# Minibinder design against a Pseudoalteromonas HPt domain-containing protein

The target was an HPt domain-containing protein from Pseudoalteromonas.

Target sequence: MNSEMSGKQQTTNSKSESLELNHWNKKAALYRLMNNEVLLIRVSKMFLDSSHVKLASLSQSIQNRDFKTTTSASYSLKGACGDLGATRLDQHLSELIVLIANERHPFEEIQSKLFEIKKDYQVLLTILQKYTS

Starting binder: SDDDLGDDDRVVRELVSAYRLLRALENGDEDLSPEERRALASILLAFFGDDPEVARLVRRFVRR

Co-folded model of the target and the binder:
């Protein structure tokens, strides 16, 4: 049998310890707002109210194979996520942008990435809803 | 029945939320440092920079 050191299990290291940080880095978001938590709460509420429209636009552009619109929608949502500390969603949006830039437009991979992005978005919504409640 | 009015309401609410936040901050409801204003402006432009009215308000907000 491969030892426990067969990498995958033990090497992802404290993933469970930092799972919430993988989705939302509150400390980084606060730091960007000069540690003003009132601002972070207001920005988080704004994200909860507005981000669905951006994700819907992204999803629809992929369905229509409109990759110009997909690119701009991805950058828009990515910028907001980065500033808010939504690190996992930010990373997957970067990966989507790379897939879209591929001249072959590997549609199966693009759709799979969109599915991951939608899952990450729902996790982020839950975290922010709890934070702003 | 999908709540298409719900989707339209969300688009309208998105713009109104940004506008109300900027107006409240511009009127001095919150006493923000220049650094806090720039940080908030960066986030607002990331979300709403395609809306020329929001971009105009953000630029004015940063100058205060």
């Amino acid at each position: 049998m491969n030892s426990e050191m067969s990498g995958k299990q033990q090497t992802t290291n404290s993933k469970s310890e930092s799972l919430e940080l993988n989705h939302w880095n509150k400390k980084a978001a606060l730091y960007r707002l000069m540690n003003n938590e009132v601002l972070l709460i207001r920005v988080s509420k704004m994200f909860l109210d507005s981000s669905h429209v951006k994700l819907a636009s992204l999803s629809q552009s992929i369905q229509n194979r409109d990759f110009k619109t997909t690119t701009s929608a991805s950058y828009s949502l990515k910028g907001a996520c980065g500033d808010l500390g939504a690190t996992r969603l930010d990373q997957h949006l970067s990966e989507l942008i790379v897939l879209i830039a591929n001249e072959r437009h590997p549609f199966e991979e693009i759709q799979s990435k969109l599915f991951e992005i939608k899952k990450d978005y729902q996790v982020l919504l839950t975290i922010l809803q709890k934070y702003t409640s | 029945s999908d709540d298409d009015l719900g989707d339209d309401d969300r688009v309208v609410r998105e713009l109104v939320s940004a506008y109300r936040l900027l107006r409240a901050l511009e009127n001095g409801d919150e006493d923000l440092s220049p650094e806090e204003r720039r940080a908030l402006a960066s986030i607002l432009l990331a979300f709403f920079g395609d809306d020329p009215e929001v971009a105009r308000l953000v630029r004015r907000f940063v100058r205060r």

All structures and binding outcomes here are model predictions, and experiments might show something different.

## Helix 1 and the contacts of binder Phe47

The first variant carried Arg20→Glu in the binder's helix 1, where the arginine had no steady contact with the target. It ranked higher than the starting design and became the incumbent. Glu20 made no steady contact either, but binder Arg10 now packed on target Val53, and binder Glu14 formed a salt bridge with target Lys54. The charge reversal may have acted indirectly, through how the helix sat.

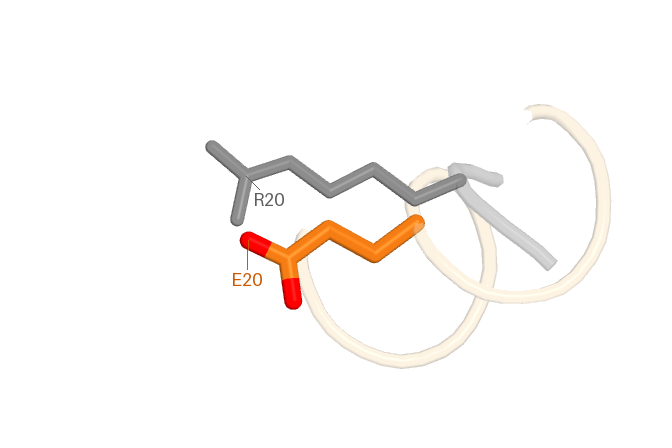
Arg20→Glu, with the old side chain gray and the new one orange; target residues, blue in the close-ups, are too distant to appear here. Throughout, dashed lines are the polar contacts of just the one model drawn; a bond that most other predictions lack is treated as absent in the text.

The next variant combined Leu32→Phe and Phe47→Arg. Leu32, in the loop, had touched target Leu39. Binder Phe47, in helix 2, had packed on target Met46, Phe47, Ser50, Ser51, Lys54 and Ala80, with a backbone hydrogen bond to Lys54. This variant ranked far lower, and the model could not place it reliably. A charge in that largely nonpolar pocket was a plausible cause, though the swaps were not separated.

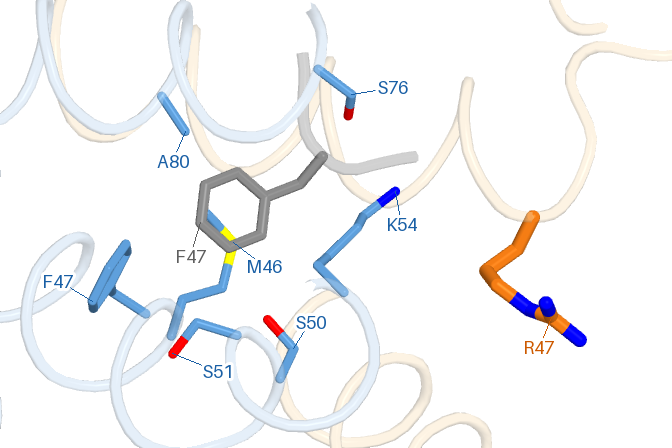
Phe47→Arg, laid onto the earlier pose, with target Met46, Phe47, Lys54 and Ala80 among the residues drawn.

Leu21→Ile changed a helix 1 residue that lay against target Arg42. The ranking stayed about level, so the incumbent remained. Ile21 touched target Met46 instead, and the salt bridge from binder Glu14 to target Lys54 disappeared. Either aliphatic shape seemed acceptable here.

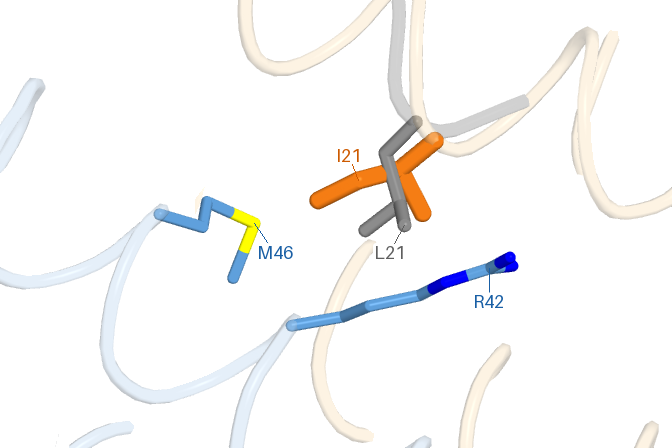
Leu21→Ile beside target Arg42 and Met46.

## The start of helix 2, near target Leu33 and Met34

Binder Glu36 rested against target Met34 and Asn36 and hydrogen-bonded to the latter. With Glu36→Tyr, the design ranked far lower. No dependable binding arrangement emerged, perhaps because a bulky, rigid ring fitted poorly against this target loop.

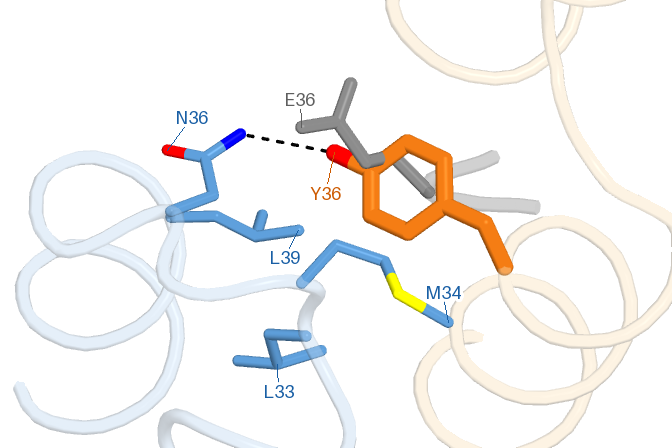
Glu36→Tyr near target Leu33, Met34, Asn36 and Leu39.

Ala39→Gly removed a methyl group that had packed on target Leu33. The variant ranked about the same and was not kept. Gly39 only grazed target Arg32 and Leu33, suggesting that the methyl contact contributed little.

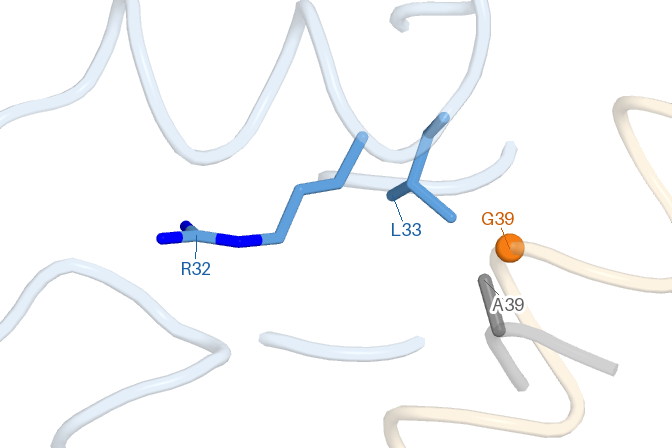
Ala39→Gly beside target Arg32 and Leu33.

Glu36→Leu came with Ser42→Lys, replacing both the glutamate at target Met34 and Asn36 and a serine hydrogen-bonded to target Asp83. Together they ranked lower. Leu36 packed on target Leu33, Met34 and Leu39, and Lys42 formed a salt bridge with target Asp83, but the bond to target Asn36 and binder Glu14's salt bridge were gone. The new contacts apparently did not make up for what changed, and neither swap could be blamed alone.

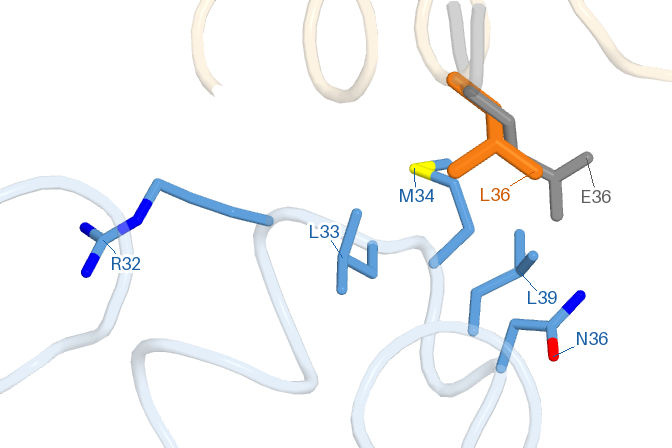
Glu36→Leu with target Arg32, Leu33, Met34, Asn36 and Leu39.

Glu36→Asp kept the charge next to target Met34 and Asn36 while shortening the side chain by one carbon. It ranked far lower, with no trustworthy model of the complex. Negative charge alone was evidently insufficient. Reach may have mattered, as may aspartate's weaker tendency to form a helix.

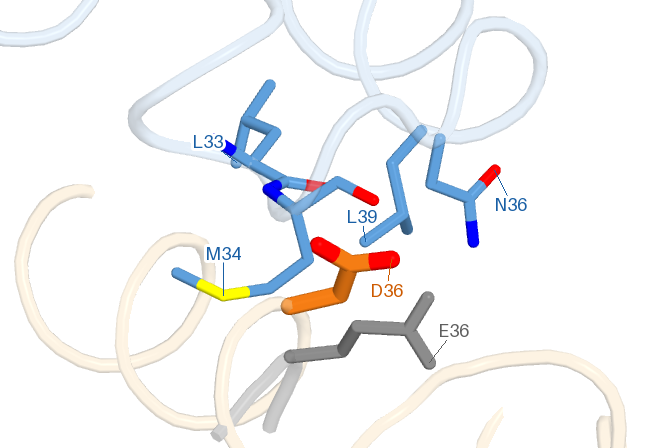
Glu36→Asp, laid onto the earlier pose, near target Leu33, Met34, Asn36 and Leu39.

## Along helix 2, facing target Met46, Ala80 and Asp83

One variant paired Ala18→Val with Ala46→Gly. Ala18 had no steady target contact, while the backbone of Ala46 hydrogen-bonded to target Ser76. The pair ranked higher, and both swaps entered the incumbent. Val18 lightly brushed target Met46, and Gly46 sat in faint contact with target Ser76, Gly79 and Ala80. Losing a methyl may have eased the fit against that target helix, but these sparse contacts did not show which swap helped.

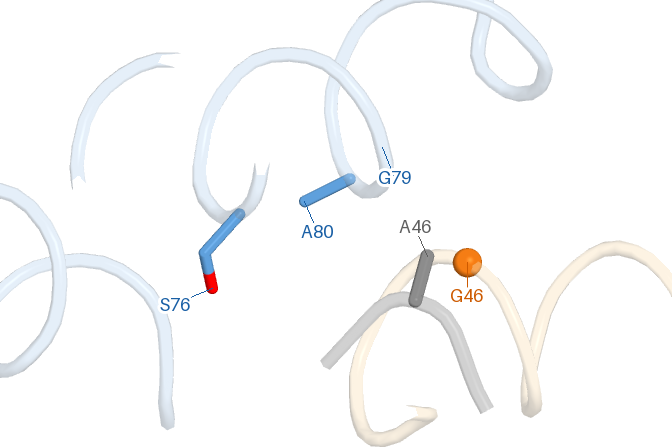
Ala46→Gly facing target Ser76, Gly79 and Ala80.

Asp3→Ala, at a position with no steady target contact, was tried alongside Ile43→Val, where the isoleucine packed on target Leu33, Val43 and Asp83. The ranking was essentially unchanged, and neither swap was retained. Ala3 also lacked a steady partner, while the valine kept the isoleucine's neighbors. Binder Leu40 took up a contact with target Leu39 as binder Glu36 lost one, and binder Ser42 lost its bond to target Asp83. The smaller side chain seemed to cover the patch adequately.

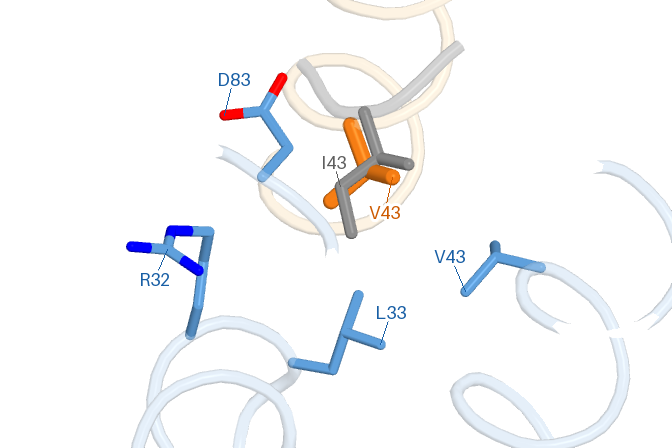
Ile43→Val with target Arg32, Leu33, Val43 and Asp83.

Ala39→Leu and Phe48→Val altered the binder's contact with target Leu33 and its contact with target Met46 and Ser50, respectively. The variant ranked far lower and could not be positioned with confidence. Leucine may have crowded a spot suited to small residues, or the β-branched valine may have disturbed the end of helix 2.

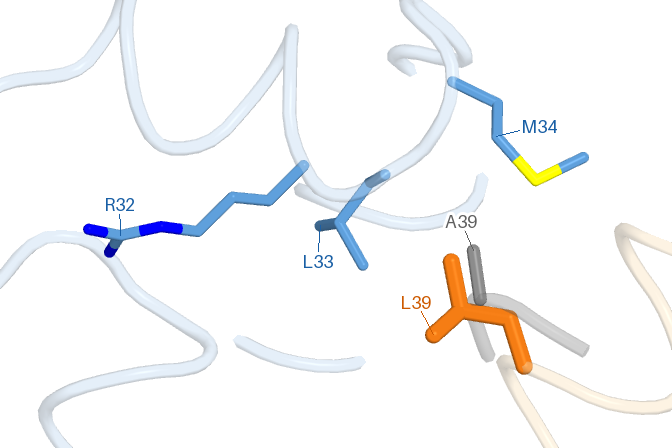
Ala39→Leu near target Arg32, Leu33 and Met34.

Phe48→Met, on its own, replaced the ring lying against target Met46 and Ser50. This variant ranked far higher and took over as the incumbent. Met48 had no steady target contact, and binder Ser42's bond to target Asp83 was lost. In helix 1, however, binder Arg10 gained a hydrogen bond to target Gln60, and binder Arg13 and Glu14 packed on target Val53. A flexible, unbranched side chain probably let that helix settle closer to the target than the ring had.

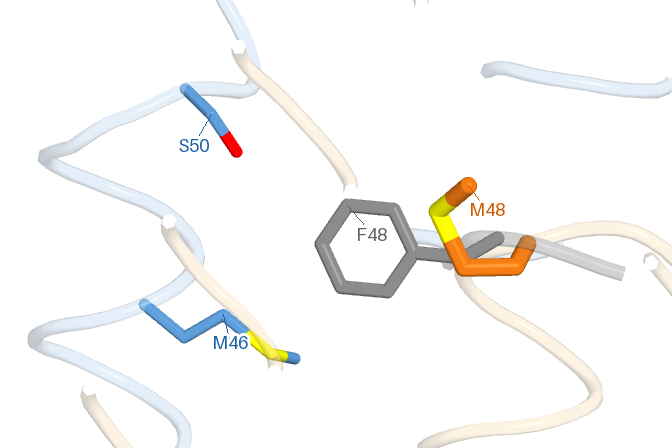
Phe48→Met near target Met46 and Ser50.

## Both helices, from target Leu39 to Gln60

Leu25→Val was combined with Glu36→Gln. Leu25 had packed on target Leu39 and Arg42, and Glu36 on target Met34, Asn36 and Leu39, with its hydrogen bond to Asn36. The variant ranked level with the incumbent, which stayed. Val25 only skimmed the leucine's partners, and Gln36 kept just the Met34 contact. Neither the charge nor the hydrogen bond therefore looked essential at position 36. Glutamate's length and unbranched stem, which glutamine shares but tyrosine, leucine and aspartate lack, offered a likelier explanation.

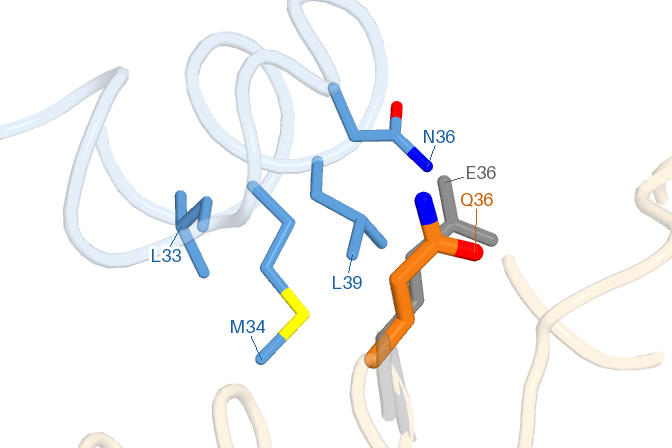
Glu36→Gln with target Leu33, Met34, Asn36 and Leu39.

Ile43→Val was then tested alone, again shortening the side chain that touched target Leu33, Val43 and Asp83. It ranked neither higher nor lower, and isoleucine stayed. The valine held the latter two contacts but lost Leu33, while binder Leu40 reached target Leu39, possibly compensating.

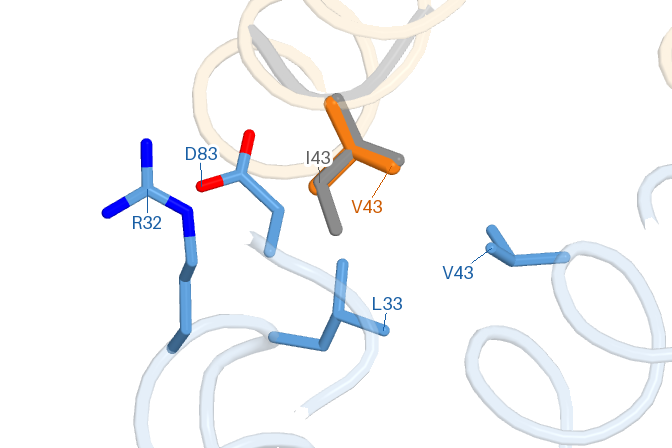
Ile43→Val among target Arg32, Leu33, Val43 and Asp83.

Glu26→Thr changed a helix 1 position without a steady target partner. The result ranked lower. Thr26 had no partner either, but binder Arg10 lost its packing on target Val53 and its hydrogen bonds to target Ser57 and Gln60. New interactions appeared between binder Glu14 and target Ser50, binder Ser17 and target Asp49, and binder Glu30 and target Arg42. Threonine is a poorer helix former and may have unsettled helix 1, though nothing at the site itself explained the drop.

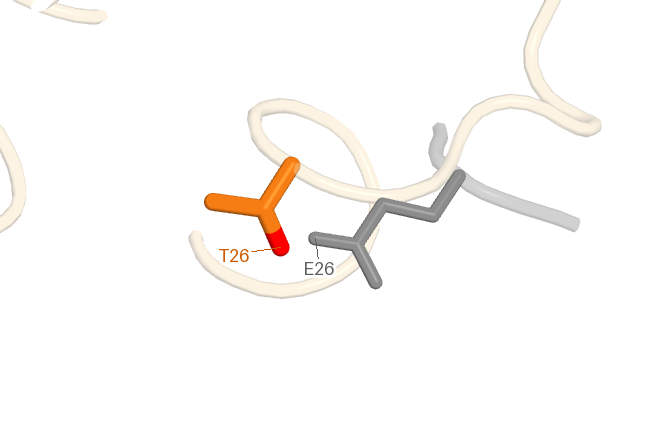
Glu26→Thr, with the old binder laid onto the new pose and no target residue near enough to draw.

Another variant joined Leu25→Val, at the contact with target Leu39 and Arg42, to Phe47→Met. In the incumbent, binder Phe47 packed on target Met46, Phe47, Lys54 and Ala80, and its backbone bonded to Lys54. The combination ranked far lower. Val25 had no steady contact, and Met47 kept the backbone bond and most of the packing but no longer lay against Lys54. Binder Met48 reached target Met46, while binder Arg10 lost its hydrogen bonds and Arg13 left target Val53. Since Val25 had been tolerated in another pairing, the missing ring was the likelier cause.

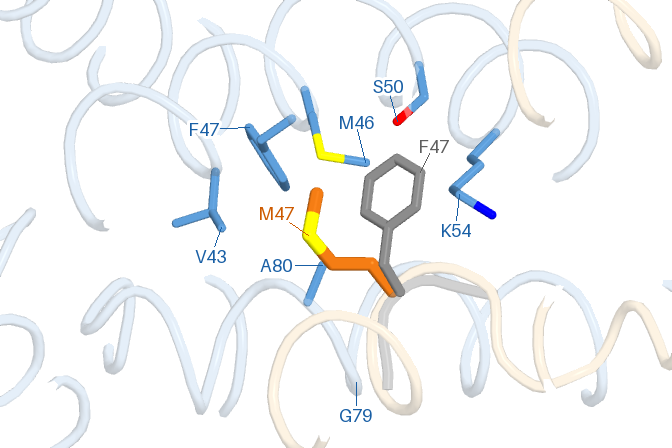
Phe47→Met in the pocket that includes target Met46, Phe47, Lys54 and Ala80.

Val11→Ala trimmed a helix 1 residue that had no steady contact with the target. The ranking barely moved, and the swap was dropped. Ala11 likewise made no steady contact. Binder Arg13 lost its packing on target Val53, which by itself seemed to matter little.

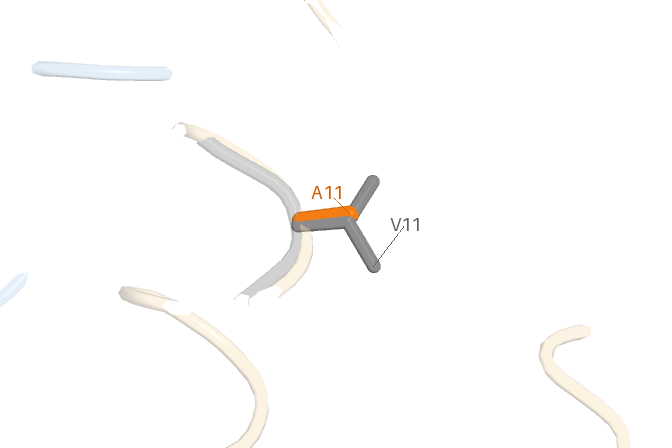
Val11→Ala, with no target residue close enough to be shown.

Phe47→Ile, made alone, exchanged the ring against target Met46, Phe47, Lys54 and Ala80 for a branched aliphatic group. It ranked far lower. The binder shifted, and Ile47 kept Met46, Phe47 and Ala80 as partners while its backbone bond moved from target Lys54 to Ser50. Binder Ser42, Met48 and Asp50 gained interactions with target Asp83, Met46 and Lys54, respectively, but the Arg10 hydrogen bonds and Arg13 packing were lost again. Hydrophobicity alone appeared insufficient, and the ring's size and flat shape probably held both helices in register.

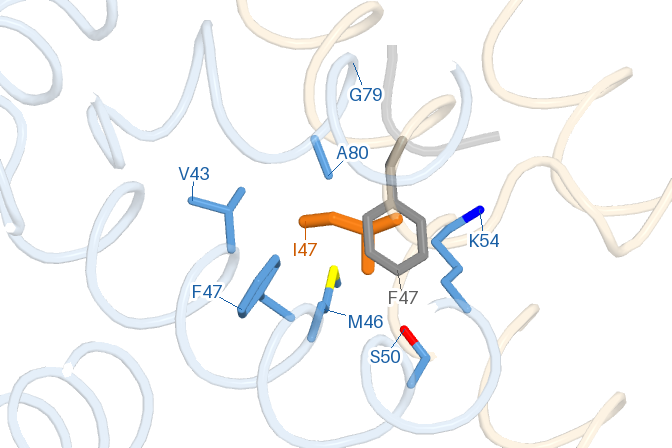
Phe47→Ile with target Met46, Phe47, Ser50, Lys54 and Ala80 among the residues drawn.

## The interface as a whole

The best design was the incumbent established by Phe48→Met, which also carried Arg20→Glu, Ala18→Val and Ala46→Gly. It ranked far higher than the start, with a confidently predicted interface.

Final binder: SDDDLGDDDRVVRELVSVYELLRALENGDEDLSPEERRALASILLGFMGDDPEVARLVRRFVRR

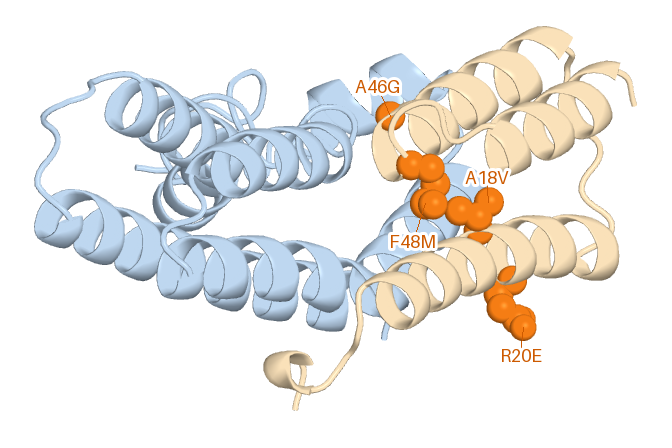
The final complex, with the target pale blue, the binder pale orange and side chains that differ from the start as orange spheres.

The predictions favored phenylalanine at binder position 47, against target Met46, Phe47, Lys54 and Ala80. Every variant that replaced it ranked far lower, although only isoleucine was tested alone. At position 36 they favored a long, unbranched polar side chain beside target Met34, either glutamate or glutamine, and argued against tyrosine, aspartate and possibly leucine.

Aliphatic residues lined the modelled interface between these sites. Binder Leu21 and Ile43 tolerated similar replacements, while Leu25, Leu32 and Leu44 covered target Leu39, Arg42 and Met46. Small residues looked safest at positions 39 and 46, and methionine was clearly preferred to phenylalanine at 48.

In helix 1, the favored arrangement placed binder Arg10, Arg13 and Glu14 around target Val53, with Arg10 bonded to target Ser57 and Gln60. Those bonds vanished in several lower-ranking variants, though the three residues were never swapped themselves. Positions without steady contacts mattered too: glutamate was favored over arginine at 20 and over threonine at 26. The predictions argued against trading the Phe47 ring or the seating of helix 1 for new contacts elsewhere.